# Reshaping a minibinder's interface with a SatD family protein

The target is a SatD family protein, or possibly one domain of it: MEFGPVGLIVDIVRSRELPDRQAAQERIEETFRAIARVVDFEQPLWPTVGDEFQAVFAHLSDALMATTMGRLLLPEQIDCRFGLGAGEIQDVGEGATGPIQDGSAWWCARDAIDEAHRREKATNPYLRSWFMSADRPAEDGVVNSYLLMRDHLISAMKPRERRVTAGSLLGQPQAEIAGAEGITQSAVSQSLRRSGGAALLAGHHAMQEPGTS

The starting design is a 72-residue minibinder: RRRRRRRRDDDDDDDELIKRLKKNPKGALVYKAFTENGGDPAKTSKAMKKLGLDDDDDAWFIIMILIIISRR

The two are predicted to dock like this:
């Protein structure tokens, strides 16, 4: 079942510990601008208040791809948390820092980012995302099962594992990835299997399919 | 009547992204290495190693952006 539209809230994990918060914010914006070249955004990522950003997607699959790419492309010291909310979105005005929107998608996204934070501090320290829908909350668990596994895999990846996985997600041939990393093609294949990058790629493709027949 | 693209003109967006990358001296170095090596990520990475940027997350990120742009 396809969800949309989806509101995305992004915040920076432990932003007060960053040496240069403005540089981190600029890097996040540049990263998601690049992601928008391969993922369709209904509304591109933009800064709101504090260290938060928002974006809108027509489909949940786009939001999932964009947040996977964001975690793989950002340097490890810029760690983001994501709240994903499916529901209604409406423009209600212009604020001091940019557009103001309302609707159940944003209420769900706010609750989702808070839930991701709560779970991170409790039993799932590698979790960085959560999803809530206004109209079909009974279906949230399927999406959140994926997010729990996805985020665990990415959070546990070492820098080379993240680079290898990002290249594969973007469609680079393994020989090209191997050359860039200075390792063998066999080592790239082994890295994808051992890090869970291959499982992440398979899960990504499965989430993009509407189901067989 | 034909439906317009969901994104703006990709060439204009690419030019602006490249301009932003080149404002950073590191970005300018990576861009030069990328173009001089015909967009080959492996050759670009070797060039970055000679400049002491082989473990630099910023340099890798810039290379990945340039790969994304070159595929469109």

The site on the target is mostly helical, with nonpolar Ala34, Leu73, Pro75, Ala166, Leu170 and Ala180 among charged residues such as Arg27, Glu30, Arg33, Arg37 and Glu176. The binder's helix 4 lays Trp60, Phe61, Met64, Ile65 and Ile68 across this surface. Its helix 1 faces target Arg33 and Arg37, while its helix 3 meets the target from Glu176 to Ala180.

Every effect described here comes from comparing predicted interfaces, so structures and outcomes alike are computed rather than measured.

## Candidate 1

With S45A, M64I and R72S, the candidate ranks about level with the starting design, which is retained. In binder helix 3, alanine rests on target Ala180 as serine did. In helix 4, Met64 packed against target Leu73, whereas the shorter, branched isoleucine only grazes it. At the binder's C-terminus, Ser72 still hydrogen-bonds to target Arg37.

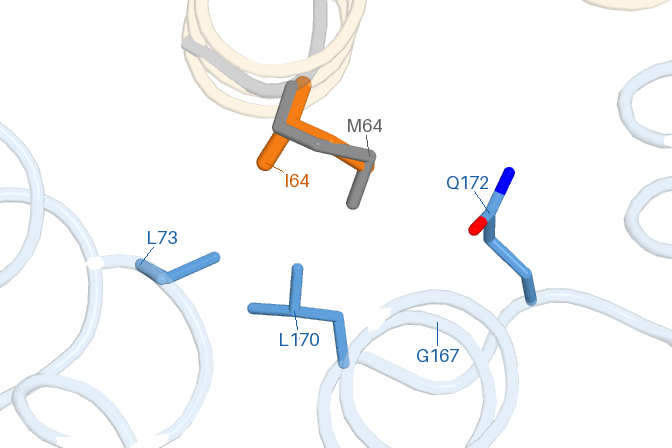
M64I is shown with the old side chain in gray, the new one in orange, and target Leu73, Gly167, Leu170 and Gln172 in blue. The close-ups each come from a single predicted structure, whose polar contacts are dashed; only those that persist from model to model count as bonds in the text.

## Candidate 2

The single substitution P41M ranks higher and becomes the best design so far. In binder helix 3, proline lay against target Glu176, while methionine reaches target Ala180. Nonpolar contact with that alanine's methyl group plausibly explains the gain, although other contacts change too, including a new salt bridge from binder Arg20 to target Glu30.

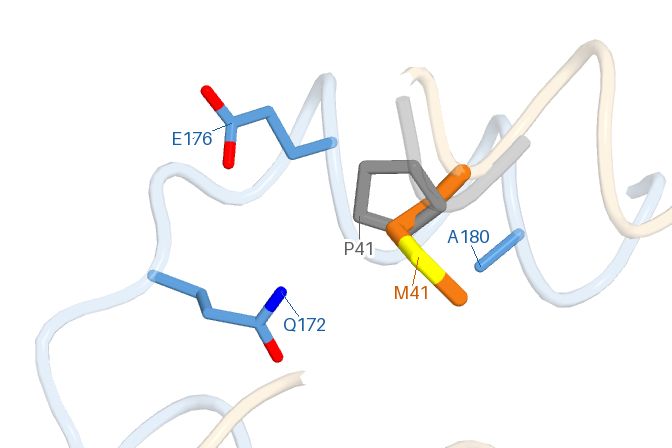
P41M is shown with target Gln172, Glu176 and Ala180.

## Candidate 3

F61T, I62F and R72S together rank far higher, and all three are carried forward. In binder helix 4, Phe61 lay on target Arg27 and Thr31; the smaller Thr61 hydrogen-bonds to the backbone of target Leu73 and touches Pro75. Binder Ile62 had no consistent partner, but Phe62 now covers target Arg27, and aromatic rings generally pair well with arginine's flat guanidinium group. Binder Ser72 replaces a like-charge encounter with target Arg37 by a hydrogen bond. The binder also shifts position, and no one substitution can take the credit.

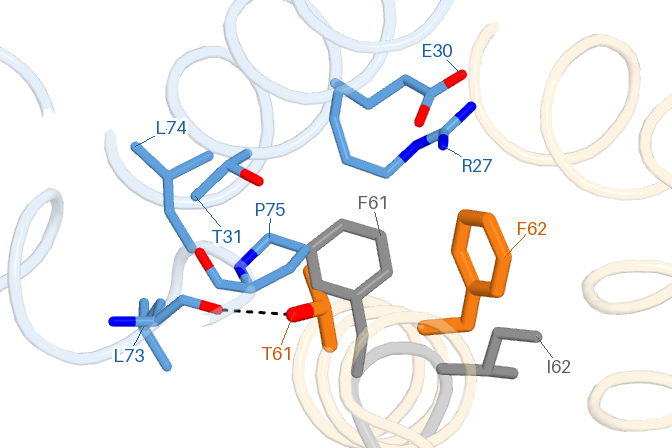
F61T and I62F are shown with target Arg27, Thr31, Leu73 and Pro75.

## Candidate 4

Combining R20K, F62Y and I69A gives a candidate that ranks far lower and is discarded. In binder helix 1, Lys20 loses arginine's salt bridge to target Glu29 yet stays near the positive target Arg33. Binder Tyr62 adds a hydrogen bond to its packing on target Arg27, and position 69 only skims target Arg37 either way. The binder moves, and its Asp10 loses a salt bridge to target Arg37, so a loosened helix 1 may be part of the cost.

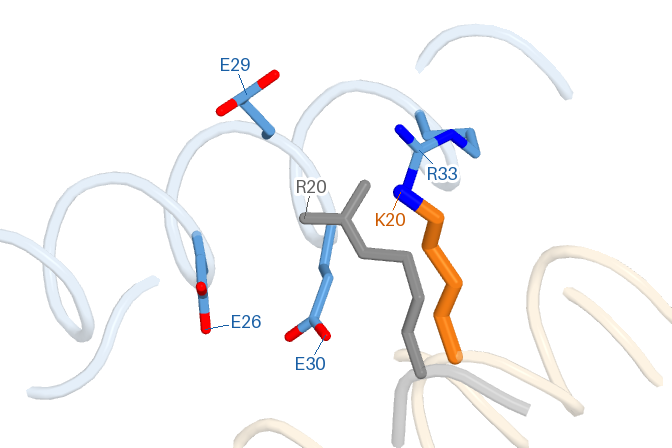
R20K is shown with target Glu26, Glu29, Glu30 and Arg33.

## Candidate 5

M41P, F62Y and I65L rank lower than the best design so far and are dropped. Restoring binder Pro41 gives up target Gln172 and Ala180 for Glu176, undoing an earlier gain. Binder Tyr62 still covers target Arg27. In helix 4, Ile65 spanned target Glu30, Thr31 and Ala34, but leucine meets only Thr31, suggesting that side-chain shape matters here. Binder Thr61 also loses its hydrogen bond to target Leu73.

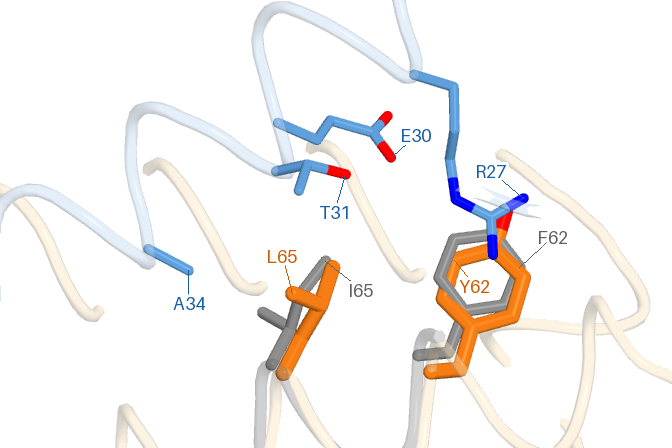
I65L and F62Y are shown with target Arg27, Glu30, Thr31 and Ala34.

## Candidate 6

A candidate carrying R1A, E16Q and F62D ranks far lower and is not kept. Binder positions 1 and 16 have little or no target contact before or after, which points toward position 62. There, aspartate trades the ring's packing on target Arg27 for a salt bridge. Charge pairing seems a poor replacement, perhaps because a carboxylate is costly to take out of water.

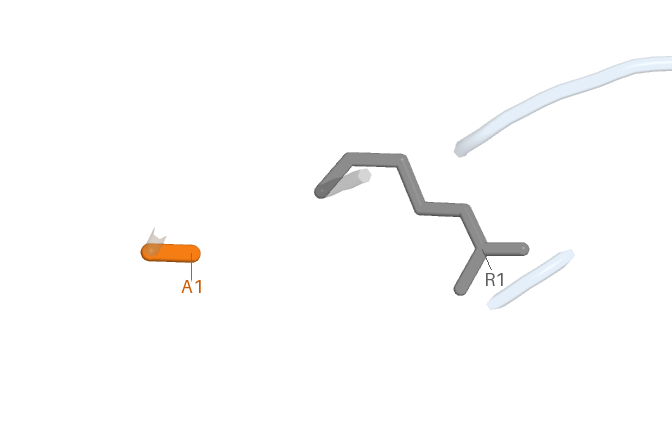
R1A is shown with the old binder laid onto the new pose and no target residue close enough to draw.

## Candidate 7

On its own, D57E leaves the ranking essentially unchanged and is not adopted. In binder helix 4, either acid touches target Pro75 and hydrogen-bonds to the backbone of Glu76, near that residue's negative charge. The longer glutamate also rests against target Glu76 and Pro159, while binder Trp60 exchanges target Leu73 and Ala166 for Ala180. The gains and losses may cancel.

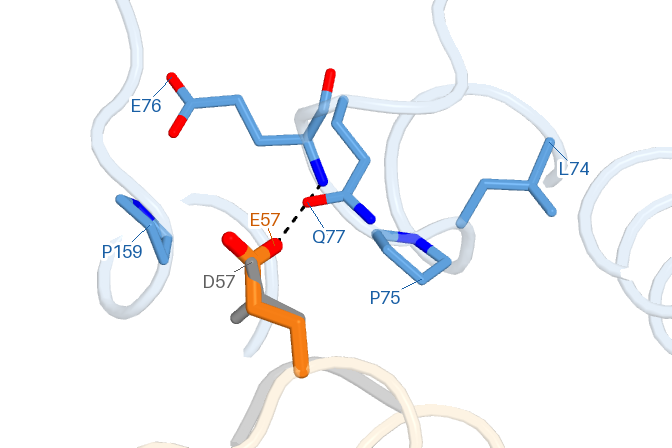
D57E is shown with target Pro75, Glu76 and Pro159.

## Candidate 8

R3N, D58V and W60Y rank far lower and are rejected. Binder Arg3 had no regular partner, but in helix 4, Asp58 formed a salt bridge with target Arg27 and Trp60 lay across target Leu73, Arg163 and Ala166. The altered binder cannot be placed reliably, so its contacts are unknown. Losing the acid, the broad indole ring or both is a reasonable explanation.

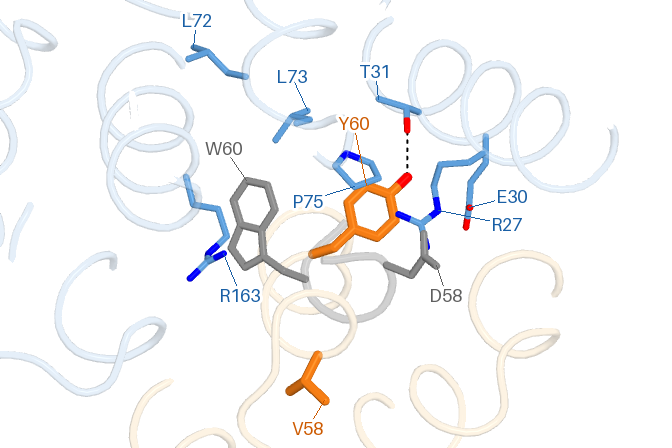
W60Y and D58V are shown with target Arg27, Leu73, Pro75 and Arg163.

## Candidate 9

R71N ranks on a par with the best design so far, so arginine stays. Near the end of binder helix 4, Arg71 formed a salt bridge with target Glu176, whereas asparagine merely brushes target Leu170 and Gln172. Either that bridge is worth little or new contacts offset its loss, such as binder Met64 against target Leu170.

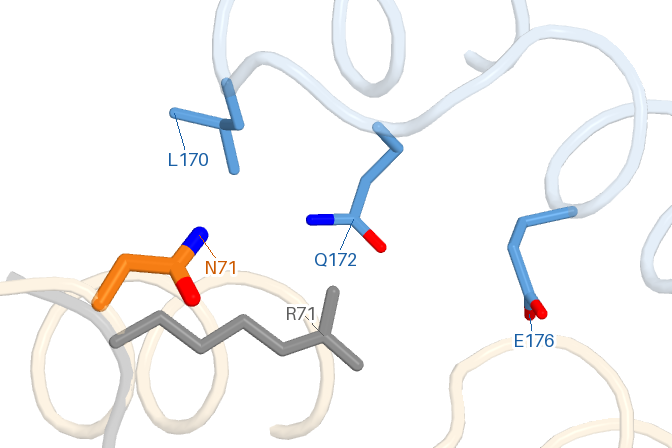
R71N is shown with target Leu170, Gln172 and Glu176.

## Candidate 10

With D40S, D57E and I63F, the candidate ranks higher and becomes the best design so far. Neither binder position 40, in a loop, nor 63, in helix 4, holds a consistent target contact before or after. Binder Glu57 adds packing on target Glu76, and binder Ser45 hydrogen-bonds to the backbone of target Ala180. Both also happened with D57E alone, without benefit, so the contacts do not readily explain this gain.

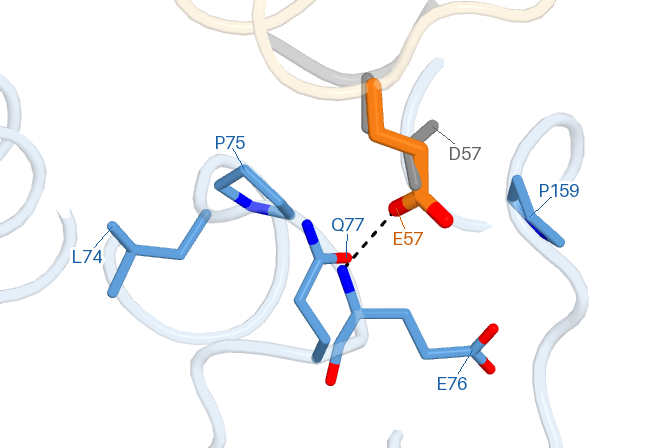
D57E is shown with target Leu74, Pro75, Glu76, Gln77 and Pro159.

## Candidate 11

R20L makes no real difference to the ranking and is left out. In binder helix 1, leucine only skirts target Glu30 and Arg33. It removes both arginine's attraction to target Glu29 and its repulsion from target Arg33, which may roughly balance. The salt bridge itself appears dispensable.

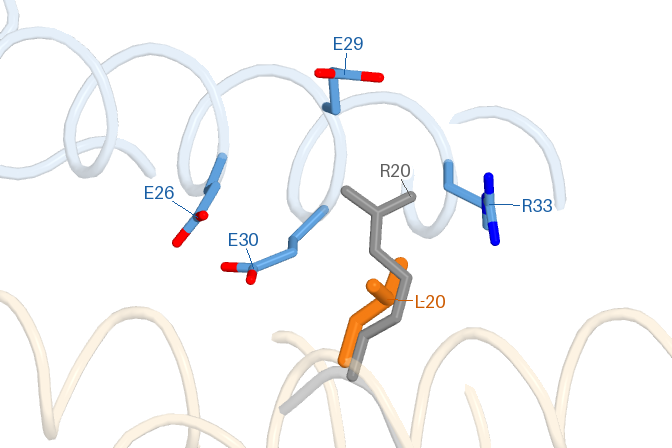
R20L is shown with target Glu26, Glu29, Glu30 and Arg33.

## Candidate 12

Together, N24Y, E57W and F62K rank far lower, and none is kept. Binder Tyr24, in a loop, gains a hydrogen bond to target Glu26. Binder Trp57 spreads over target Pro75, Glu76 and Gln77 but loses the hydrogen bond to that loop's backbone. Binder Lys62 pairs with target Glu30, yet puts a positive charge beside target Arg27 where a ring used to lie. That repulsion may contribute, as may a shift that takes binder Leu17 off target Glu30 and Ala34.

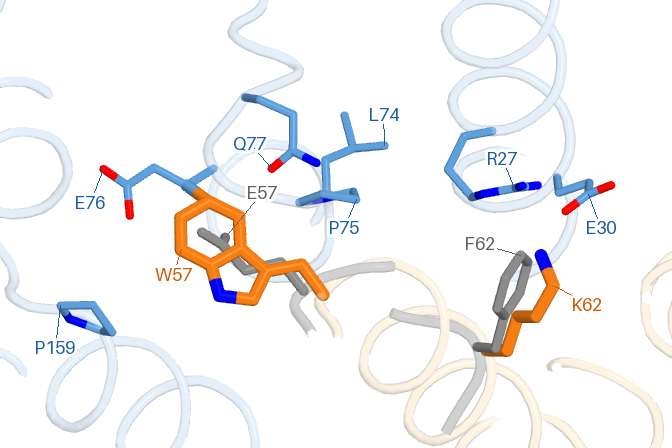
E57W and F62K are shown with target Arg27, Glu30, Pro75, Glu76 and Gln77.

## Candidate 13

E57A, D58W and S72Q rank far below the best design so far and are set aside. Binder Ala57 keeps target Pro75 but loses the hydrogen bond to Glu76. Binder Trp58 covers target Ala23, Arg27, Pro75 and Ile78 at the price of the Arg27 salt bridge, and binder Gln72 lacks serine's hydrogen bond to target Arg37. Added bulk apparently cannot make up for these polar contacts.

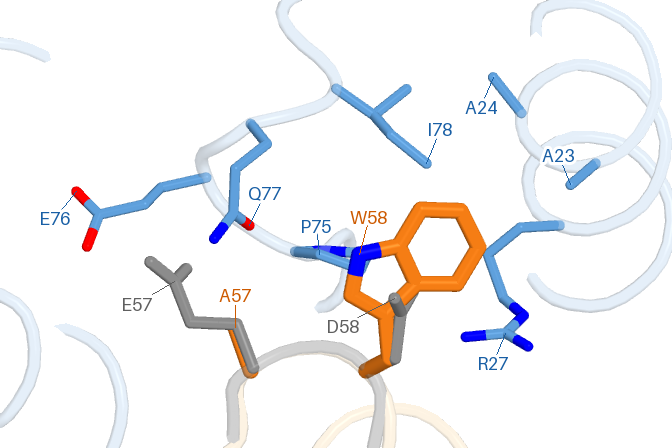
D58W and E57A are shown with target Ala23, Arg27, Pro75, Glu76 and Ile78.

## Candidate 14

After R1H, E16A and R71N, the ranking holds steady, so the best design so far stands. Binder position 1 was marginal already. Binder Ala16 gives up a salt bridge to target Arg33, and binder Asn71 loses both a salt bridge to target Glu176 and a hydrogen bond to Gln172. These links seem optional, though a new bridge from binder Arg20 to target Glu30 may compensate.

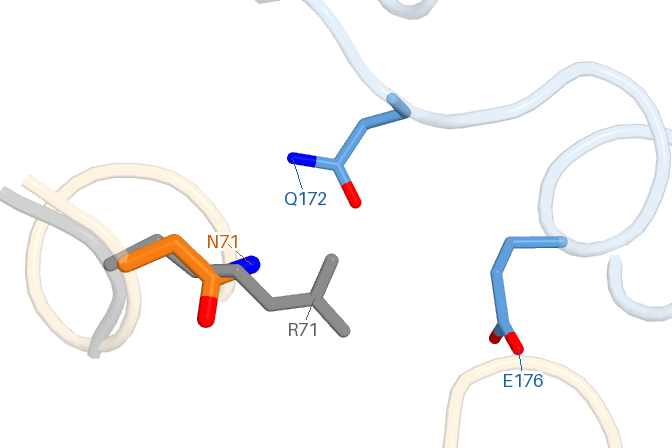
R71N is shown with target Gln172 and Glu176.

## Candidate 15

D10E, E16D and M41V rank about the same and are not carried forward. In binder helix 1, Glu10 has less contact with target Arg37 than aspartate had, while Asp16 preserves the salt bridge to target Arg33. Binder Val41 touches target Glu176 and Ala180 just as methionine does, consistent with a nonpolar contact at Ala180 mattering more than side-chain length.

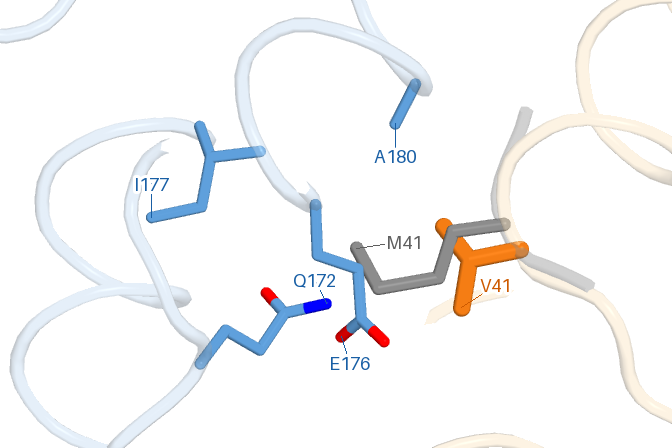
M41V is shown with target Gln172, Glu176, Ile177 and Ala180.

## Candidate 16

The combination of N24E, T61M and I68K ranks far lower and is discarded. No dependable binding arrangement emerges, so only the old contacts offer clues. Binder Asn24 hardly reached target Arg27. Methionine lacks the hydroxyl that binder Thr61 offered to the backbone of target Leu73, and lysine would bring a charge to where binder Ile68 sat against target Ala34 and Leu170. Either could be disruptive.

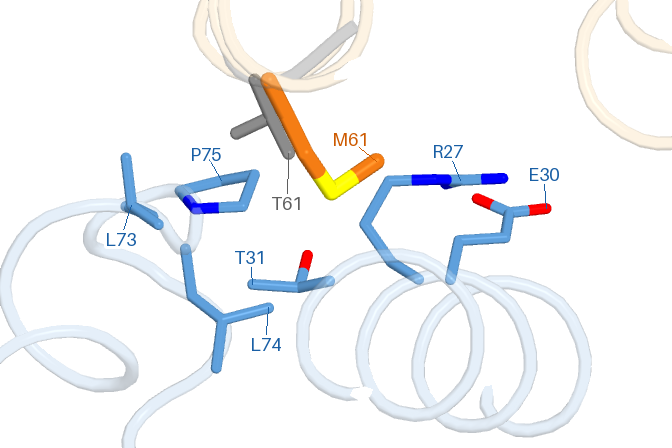
T61M is shown with the variant laid onto the earlier design's pose, beside target Arg27, Thr31, Leu73 and Pro75.

## Candidate 17

R4H, T61F and S72Q rank lower and are not adopted. In the binder's N-terminal loop, His4 loses arginine's contacts with target Ala36 and Arg37. Binder Phe61 lies on target Arg27 but lacks threonine's contacts with Leu73 and Pro75. Binder Phe62 meanwhile leaves target Arg27, suggesting that the two rings compete for it. Binder Gln72 only grazes target Arg37.

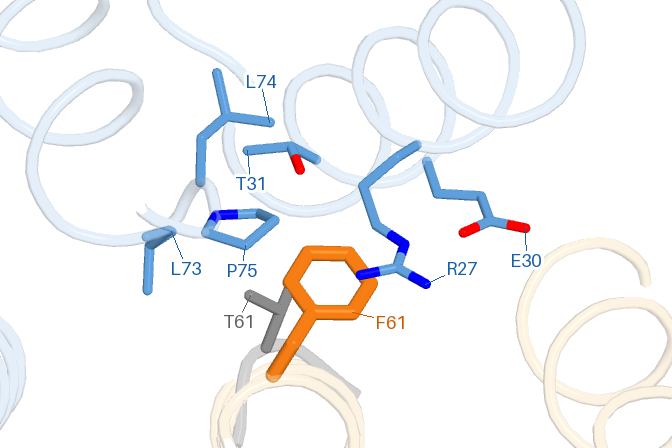
T61F is shown with target Arg27, Thr31, Leu73 and Pro75.

## The resulting design and what the target wants

Candidate 10 is the best overall and ranks far higher than the start, with a confidently predicted interface. It carries D40S, P41M, D57E, F61T, I62F, I63F and R72S.

Its sequence is: RRRRRRRRDDDDDDDELIKRLKKNPKGALVYKAFTENGGSMAKTSKAMKKLGLDDDEDAWTFFMILIIISRS

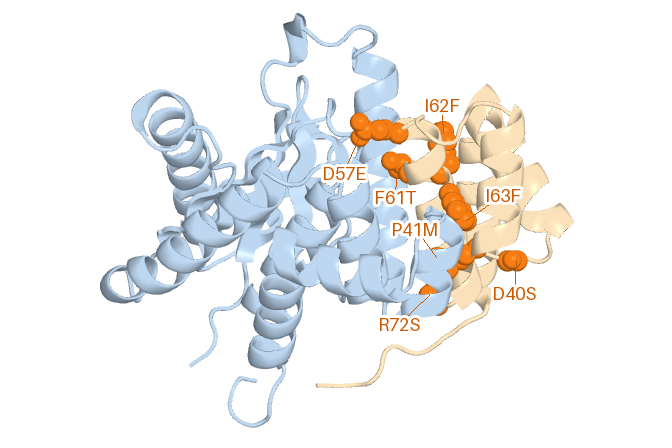
The final complex is shown with the target in pale blue, the binder in pale orange, and side chains that differ from the start as orange spheres.

The predictions favor an interface carried by binder helix 4. Around target Arg27, they favor phenylalanine at binder position 62, an acid at 58, and a small hydroxyl-bearing residue at 61 that reaches the backbone of target Leu73. Either acid serves at binder position 57, beside target Pro75. The binder's Trp60, Met64, Ile65 and Ile68 supply nonpolar packing across target Ala34, Leu73, Arg163, Ala166 and Leu170, and its Ser72 offers target Arg37 an uncharged hydrogen-bond partner. Most of these preferences are inferred from grouped substitutions.

The one gain isolated to a single substitution is at binder position 41, where methionine reaches target Ala180; valine also seems acceptable. The salt bridges from binder positions 16, 20 and 71 can be given up with little predicted cost.

The predictions disfavor candidates that put a charge or tyrosine at binder position 62, enlarge 61, replace Asp58 or Trp60, or bring a charge to 68. In these models, a new salt bridge or a larger side chain is seldom enough when it displaces a contact that already suits the target.